Shaping a nanobody against a NIPSNAP domain

A surface that mixes hydrophobic and charged side chains poses a chemical problem: a binder must shield the oily parts from water without leaving buried charges unpaired. The site here is such a surface, formed by helices and strands of a NIPSNAP domain-containing protein from Alphaproteobacteria. All structures and binding outcomes below are computed, and none is measured in an experiment.

Target sequence: MIIDHRTYYTKAARTGDFLSLWERMALPYQMKYLEDFIGMFTCDVGDLSQIVHLWRYENQGERERRRTEMYQDPGWLQYIEELKASELLVKMENKILKPVSFSPMQ

Starting nanobody sequence: QVQLQESGGGLVQAGGSLRLSCAASGTPVKIHAMGWYRQAPGKEREFVATITDDGSIDYADSVKGRFTISRDNAKNTVYLQMNSLKPEDTAVYYCAVSLLFPNDVAYWGQGTQVTVSS

Folding the sequences together gives this model.
């Protein structure tokens, strides 16, 4: 299995606005198409603009297949258009993680 | 519904020029990364050019100085001007839209054949 570790950076004091947009417009489609939602987290200490969310997949092929299917949904395109129009994000990153042998998640 | 309609392919002599067009509908091209890819028979699809929403442009090394990507936001259209064409440029050329990351293509066009004869 793999973990998709996604980090979003918002403009100062706009994290709440991004979370509201994401919950309303992105979450329904991610829950519909993607595999396992682990969680979404804000940063309480450090860079307060950061939001981290984590997804688990069986493998990279499943991740790509499911995300490609989600991209075809008009609701996802609508979210992307509103996200870009909002200008709430300044940066996005992702990492694809694999567990080590002693990790409880395998 | 996003649709990409390519045109401008064809047969051309080596050293010649072609201009490919990609008319998009269902989304504004100005808010996305737009790209061109190509696939020769028996080969993997390869990157050719991309233009991002902020206007940043990148090219594959094999086409730098010969190909130019541009877009016309008013016509919702992306172009690939191909000059000094070589037989190794022979391929099906695909228009692409990426929603967030340029290399993460969400929509592909049908492809247009470019054939460069020696």
């Amino acid at each position: 299995m793999i973990i998709d570790h996604r980090t979003y950076y918002t403009k100062a004091a706009r994290t709440g606005d991004f979370l509201s947009l994401w919950e309303r417009m992105a979450l329904p489609y991610q829950m519909k198409y993607l595999e396992d939602f682990i969680g979404m987290f804000t940063c309480d200490v450090g860079d307060l603009s950061q939001i981290v969310h984590l997804w688990r997949y069986e493998n990279q092929g499943e991740r790509e297949r499911r995300r490609t299917e989600m991209y075809q949904d008009p609701g996802w395109l609508q979210y992307i258009e509103e996200l870009k129009a909002s200008e709430l994000l300044v940066k996005m990153e992702n990492k694809i993680l694999k567990p080590v042998s002693f990790s409880p998640m395998q | 519904q996003v649709q990409l309609q390519e045109s401008g392919g064809g047969l051309v002599q080596a050293g010649g020029s072609l201009r490919l067009s990609c008319a998009a509908s269902g989304t504004p091209v100005k808010i996305h990364a737009m790209g061109w890819y190509r696939q020769a028979p028996g080969k993997e699809r390869e990157f050719v050019a991309t233009i991002t929403d902020d206007g940043s442009i990148d090219y594959a090394d094999s086409v730098k100085g010969r190909f130019t990507i541009s877009r016309d936001n008013a016509k919702n259209t992306v172009y690939l001007q191909m000059n000094s064409l070589k037989p190794e440029d022979t391929a099906v050329y695909y228009c692409a839209v990426s929603l967030l990351f340029p290399n993460d293509v969400a929509y592909w066009g049908q492809g247009t054949q470019v054939t460069v004869s020696s």

Numbering is sequential along each chain, not by an antibody scheme. Each step makes mutations in the working design, the best nanobody so far. At the start, its CDR1 loop meets target L77 and K84, while CDR3 meets target Y71, Q72, I80, K84 and M92.

What does L99Y+D104V do in CDR3? Predicted affinity is lower. Binder L99 rests against target I80 and makes a backbone hydrogen bond with target K84, while binder D104 hydrogen-bonds to target Y71. Tyrosine adds bulk and valine's side chain cannot hydrogen-bond. Either could hurt, but the variant has no reliable placement to inspect.

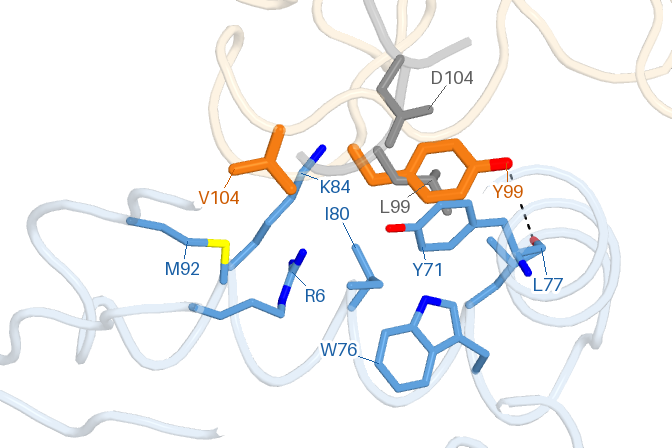
L99Y+D104V near target Y71, I80 and K84, with old side chains gray, new ones orange and target residues blue. These views use one predicted model apiece and draw its polar contacts as dashes; the description keeps to bonds found in a majority of the models.

How does P28H+D104W fare? It scores below the start. P28, in CDR1, only grazes target E81, so replacing the small, hydrogen-bonding binder D104 with a bulky ring seems the likelier cause. The new contacts are too uncertain to confirm this.

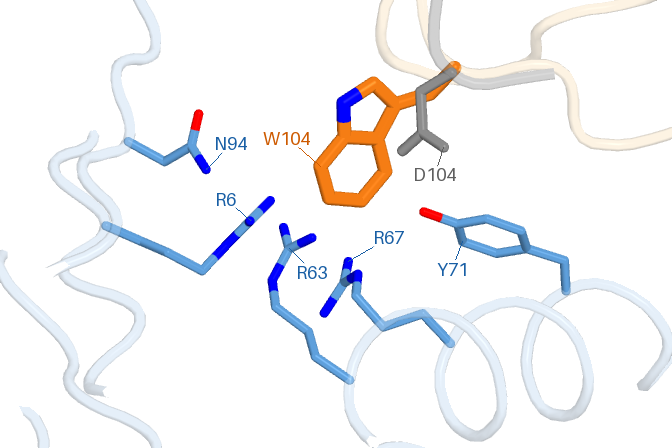
D104W laid onto the earlier pose, near target R6, R67 and Y71.

What if P28E+L100R adds two charges? Computed binding goes down, and no clear binding geometry emerges. L100, in CDR3, lies against hydrophobic target I80 and M92, probably poor company for arginine. The new glutamate might also repel target E81.

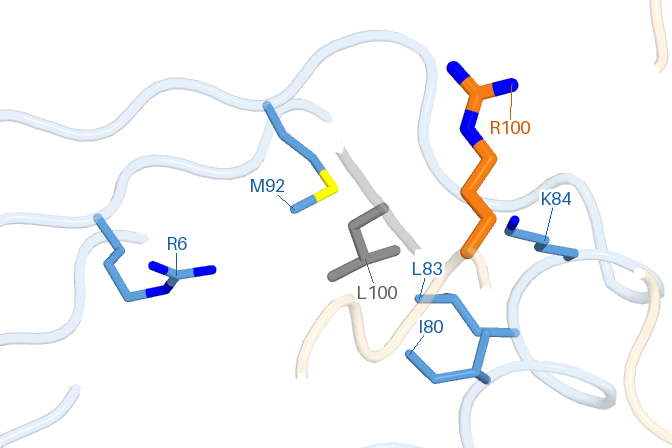
L100R laid onto the earlier pose, near target I80, K84 and M92.

What about two prolines, G26P+L100P? This variant also scores below the start and cannot be placed reliably. Binder G26, in CDR1, only brushes target L77 and E81. Proline restricts the backbone of both loops, and at position 100 it probably lacks leucine's reach toward target I80 and M92.

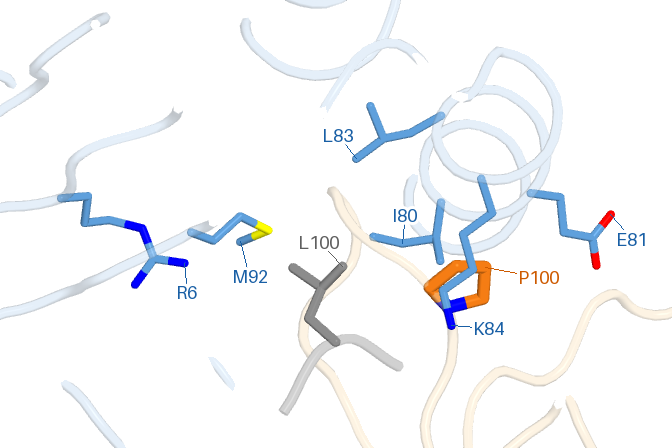
L100P laid onto the earlier pose, near target I80 and M92.

How does L99Y+D104I compare? Predicted affinity is lower, so the start remains the working design. Isoleucine, like valine, cannot keep the hydrogen bond to target Y71, and tyrosine may crowd target I80. With the pose uncertain, both explanations stay open.

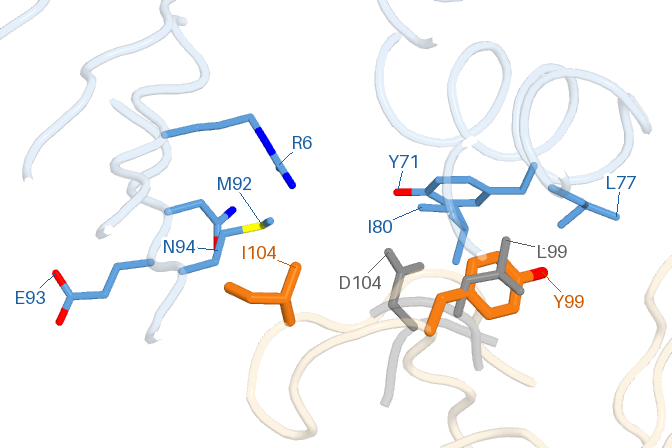
L99Y+D104I with target Y71, I80 and M92.

What follows from D53K+L99I? Computed binding goes up, and both mutations enter the working design. Binder I99 sits against target Y71, giving up leucine's contacts with target I80 and K84, and the nanobody shifts. CDR1 loses contacts with target L77 and K84, but binder L100 now leans on target K84, and framework E44 and R45 form salt bridges with target K98 and E64, respectively. These charge pairs may explain the gain. K53, in CDR2, has no lasting contact, like the aspartate before it, and neither mutation can be credited alone.

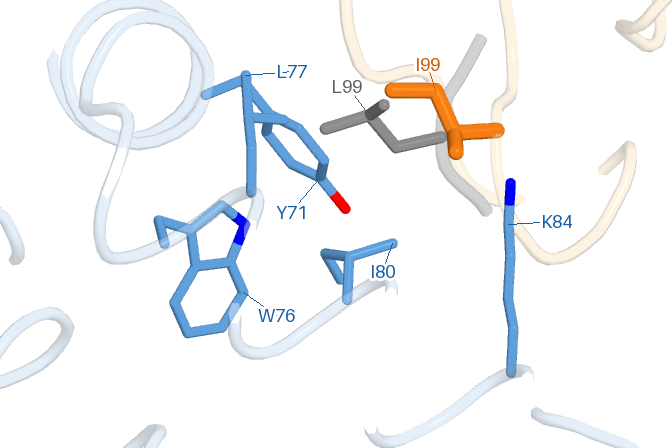
L99I with target Y71, I80 and K84.

What happens when F101Y+Y107H changes two CDR3 rings? Predicted affinity is far lower, with no dependable pose. Binder F101 nestles against target L89, V90, K91 and M92, where an added hydroxyl may be costly to bury. Binder Y107 lies against target Y71 and hydrogen-bonds to its backbone, which the shorter histidine may not reach.

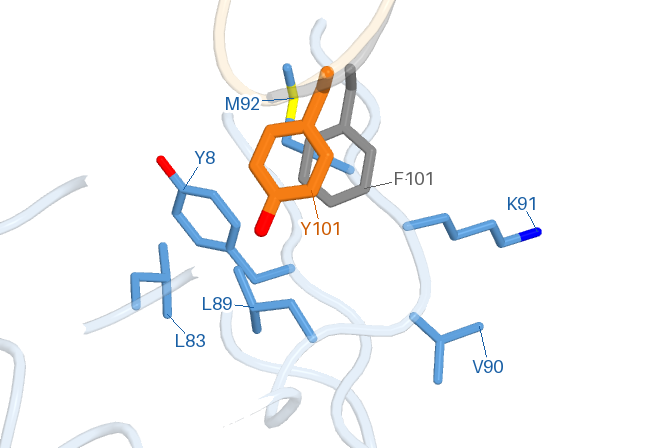
F101Y laid onto the earlier pose, near target L89, V90, K91 and M92.

How does A106V+Y107W do? It scores about level with the working design and is not kept. Binder V106 touches target Y71 as alanine does. Binder W107 loses the backbone hydrogen bond but covers target T68 as well as Y71, so broader packing may offset the loss.

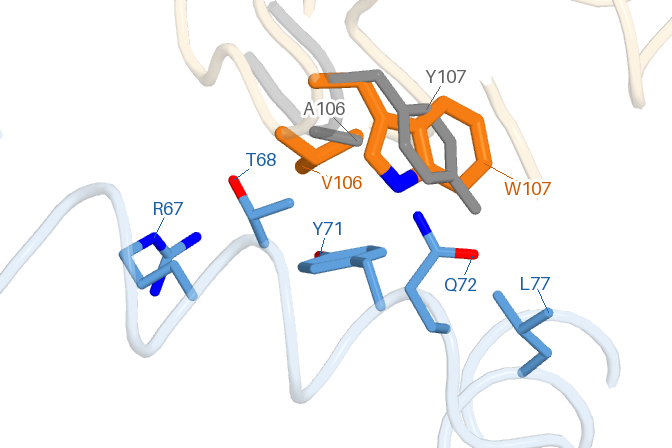
A106V+Y107W with target T68, Y71 and Q72.

What is the effect of L100M+A106S? Computed binding goes down sharply, and the new contacts are unresolved. Binder L100 fits against target I80, L83 and K84, where flexible methionine may sit less snugly. Serine adds a polar group where binder A106 meets target Y71, another possible cost.

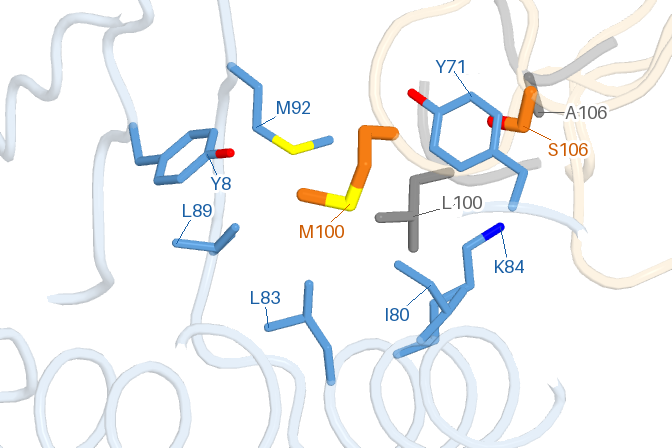
L100M+A106S with target Y71, I80, L83 and K84.

Where does I99P+L100S land? It scores far below the working design, without a trustworthy pose. Binder I99 covers target Y71, and binder L100 covers target I80, L83 and K84. Proline and serine probably strip away much of this hydrophobic contact, and proline may also distort the loop.

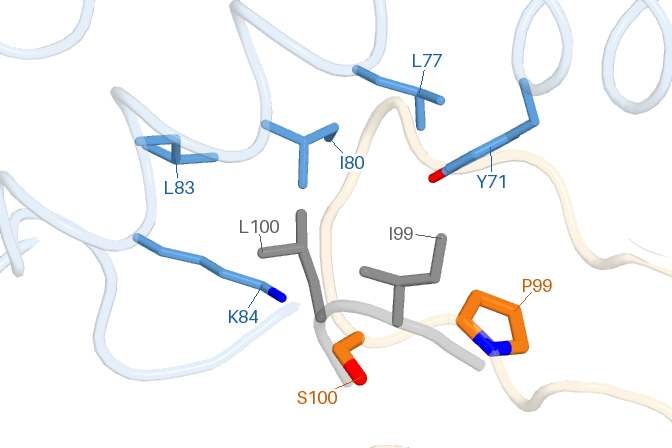
I99P+L100S laid onto the earlier pose, near target Y71, I80 and L83.

What if I99T+F101Y adds two hydroxyls? Predicted affinity is much lower, and the placement is uncertain. Threonine offers target Y71 less hydrophobic surface than isoleucine does. Both variants containing F101Y fall steeply, hinting that the patch around target L89 and M92 prefers a plain ring, though that mutation is never tested alone.

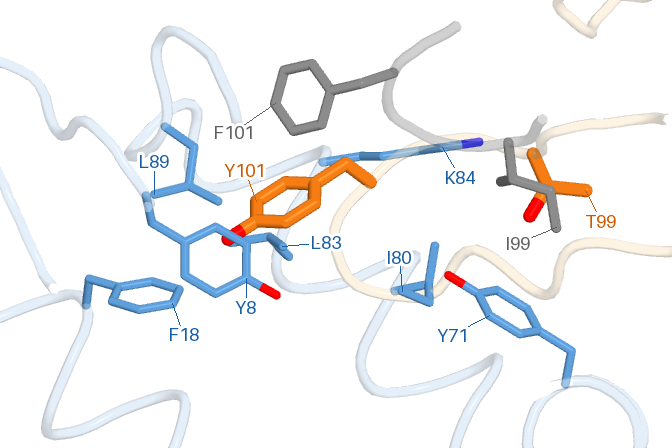
I99T+F101Y laid onto the earlier pose, near target Y71, L83 and L89.

What does P28F+H32D do in CDR1? It scores above the working design and replaces it. Neither position holds a steady target contact before or after, so the effect is presumably indirect, perhaps through loop shape. Binder I99 gains packing against target I80 and a backbone hydrogen bond with target K84. The gain comes even though binder K53 now lies near that same positively charged lysine.

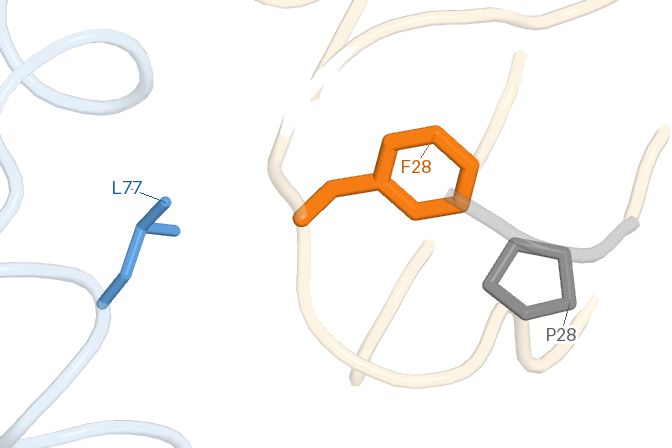
P28F near target L77, with the old binder laid onto the new pose.

And V29S+I99L? Computed binding is essentially unchanged, so the working design stays. Binder position 29 trades packing against target E81 for a hydrogen bond to it, while L99 keeps isoleucine's contacts with target Y71, I80 and K84. Binder K53 no longer sits close to target K84, yet no net benefit appears.

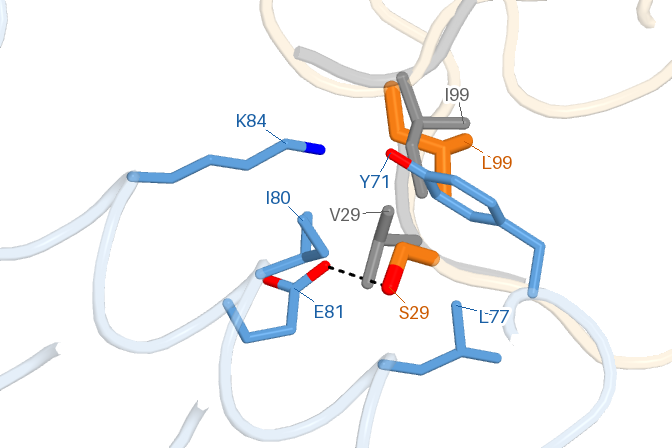
V29S+I99L with target Y71, I80, E81 and K84.

What comes of D104S+Y107Q? Predicted affinity is far lower, and the variant finds no well-defined position. In the working design, binder D104 forms salt bridges with target R6 and R67 and touches target M92. Neutral serine cannot balance those arginines, and glutamine removes the ring lying against target Y71. Both losses plausibly matter.

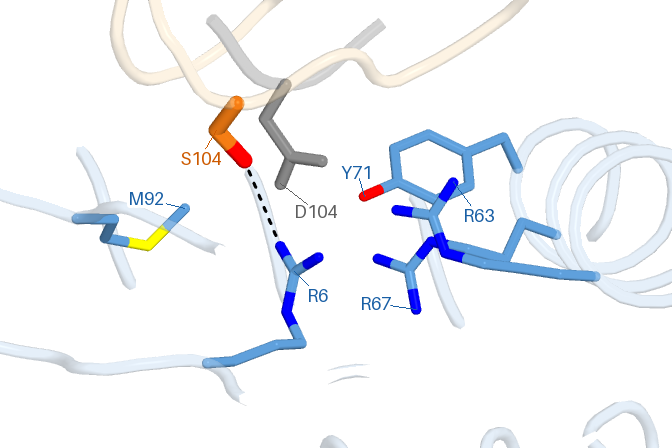
D104S with target R6, R67 and M92.

What does F28T+I99L bring? Computed binding goes up greatly, and both mutations are carried forward. Binder T28 lightly brushes target L77 and E81, whereas phenylalanine has no steady contact. Binder L99 keeps the same partners as isoleucine. These contacts do not explain so large a gain. I99L makes little difference alongside V29S, so threonine or the pairing may matter, or V29S may mask a benefit of leucine.

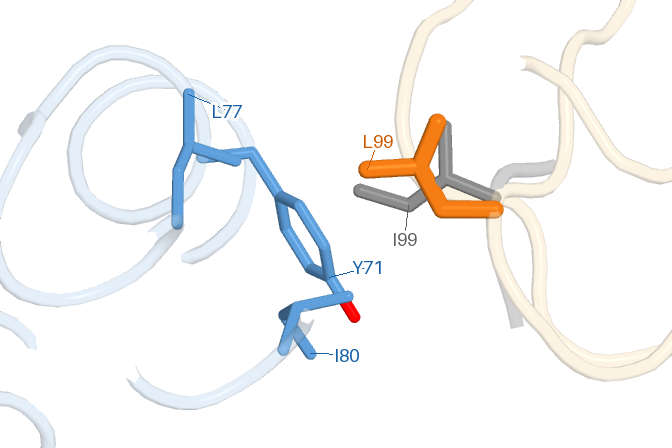
I99L with target Y71, L77 and I80.

How do two hydrophobic replacements, N103V+D104L, fare? The variant scores far below the working design and lacks a reliable pose. Binder N103 hydrogen-bonds to the backbone of target M92, and binder D104 pairs with target R6 and R67. Hydrocarbon side chains can do neither, probably leaving those polar groups unsatisfied.

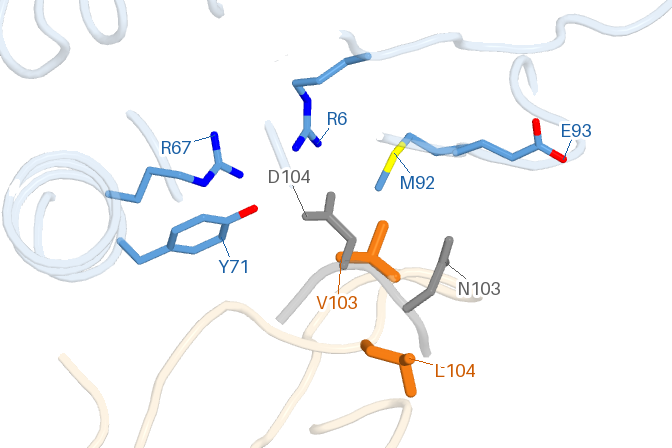
N103V+D104L laid onto the earlier pose, near target R6, R67 and M92.

What happens with the smaller side chains of L99V+Y107S? Computed binding goes down steeply. Binder V99 keeps its contacts with target Y71 and K84 but no longer reaches I80. Binder S107 loses both of tyrosine's interactions with target Y71, and framework V2 loses its backbone hydrogen bond with target Q72. Side-chain reach appears to matter along this helical surface.

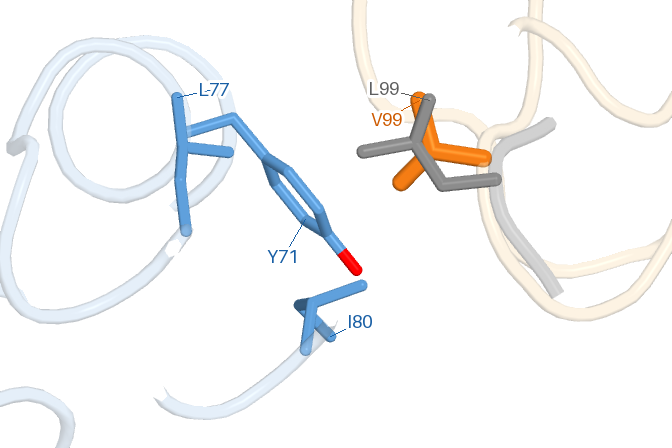
L99V with target Y71, L77 and I80.

What about L99W+A106S? Predicted affinity is much lower, and the working design stands. Binder W99 retains leucine's contacts with target Y71, I80 and K84, and binder S106 still touches target Y71, so the contacts do not account for the drop. Strain from the large ring or burial of the hydroxyl may contribute.

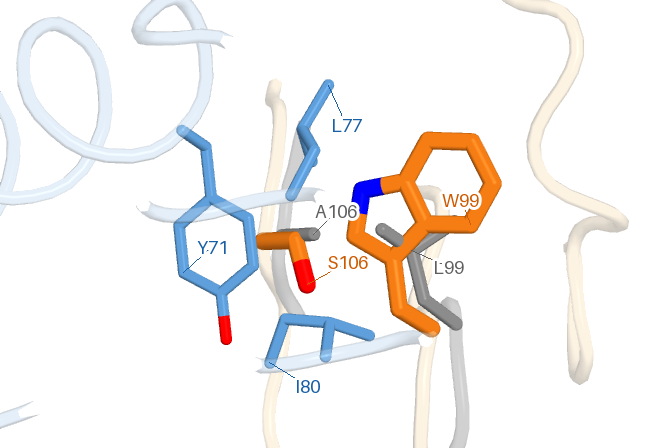
L99W+A106S with target Y71, L77 and I80.

The best design overall is the one made by F28T+I99L, which scores far above the start and has a confidently modelled interface. Its net mutations are P28T+H32D+D53K. Leucine is back at position 99, so CDR3 has its original sequence, suggesting that the changes elsewhere help by altering how this loop meets the target.

Final nanobody sequence: QVQLQESGGGLVQAGGSLRLSCAASGTTVKIDAMGWYRQAPGKEREFVATITKDGSIDYADSVKGRFTISRDNAKNTVYLQMNSLKPEDTAVYYCAVSLLFPNDVAYWGQGTQVTVSS

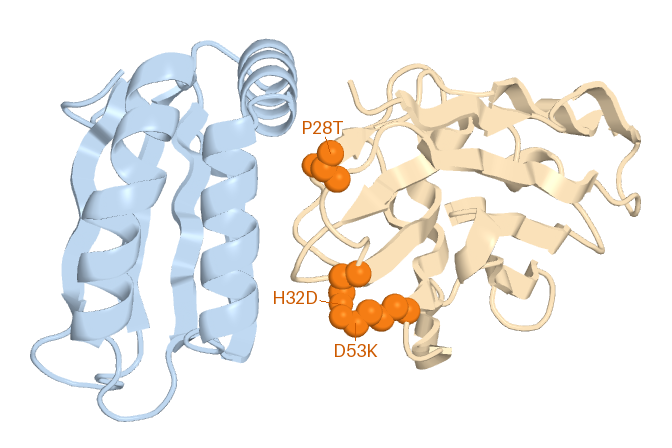
The final complex, with the target pale blue, the binder pale orange and side chains that differ from the start as orange spheres.

For this target, the predictions favor an interface carried by CDR3, although paired mutations make each preference an inference. Its hydrophobic center is leucine at binder position 99 against target Y71 and I80 (isoleucine is tolerated), leucine at 100 against target L83 and K84, and phenylalanine at 101 against target L89 through M92. Beside these, they favor asparagine at binder 103 for the backbone of target M92, and aspartate at 104 for target R6 and R67. Target Y71 is best matched by a small nonpolar residue at binder 106 and a large aromatic one at 107. Framework contacts with target E64 and Q72 add support. The predictions argue against removing the charge at binder 104, shrinking 107, departing from leucine's size at 99, replacing L100, or adding hydroxyls at 101 and 106.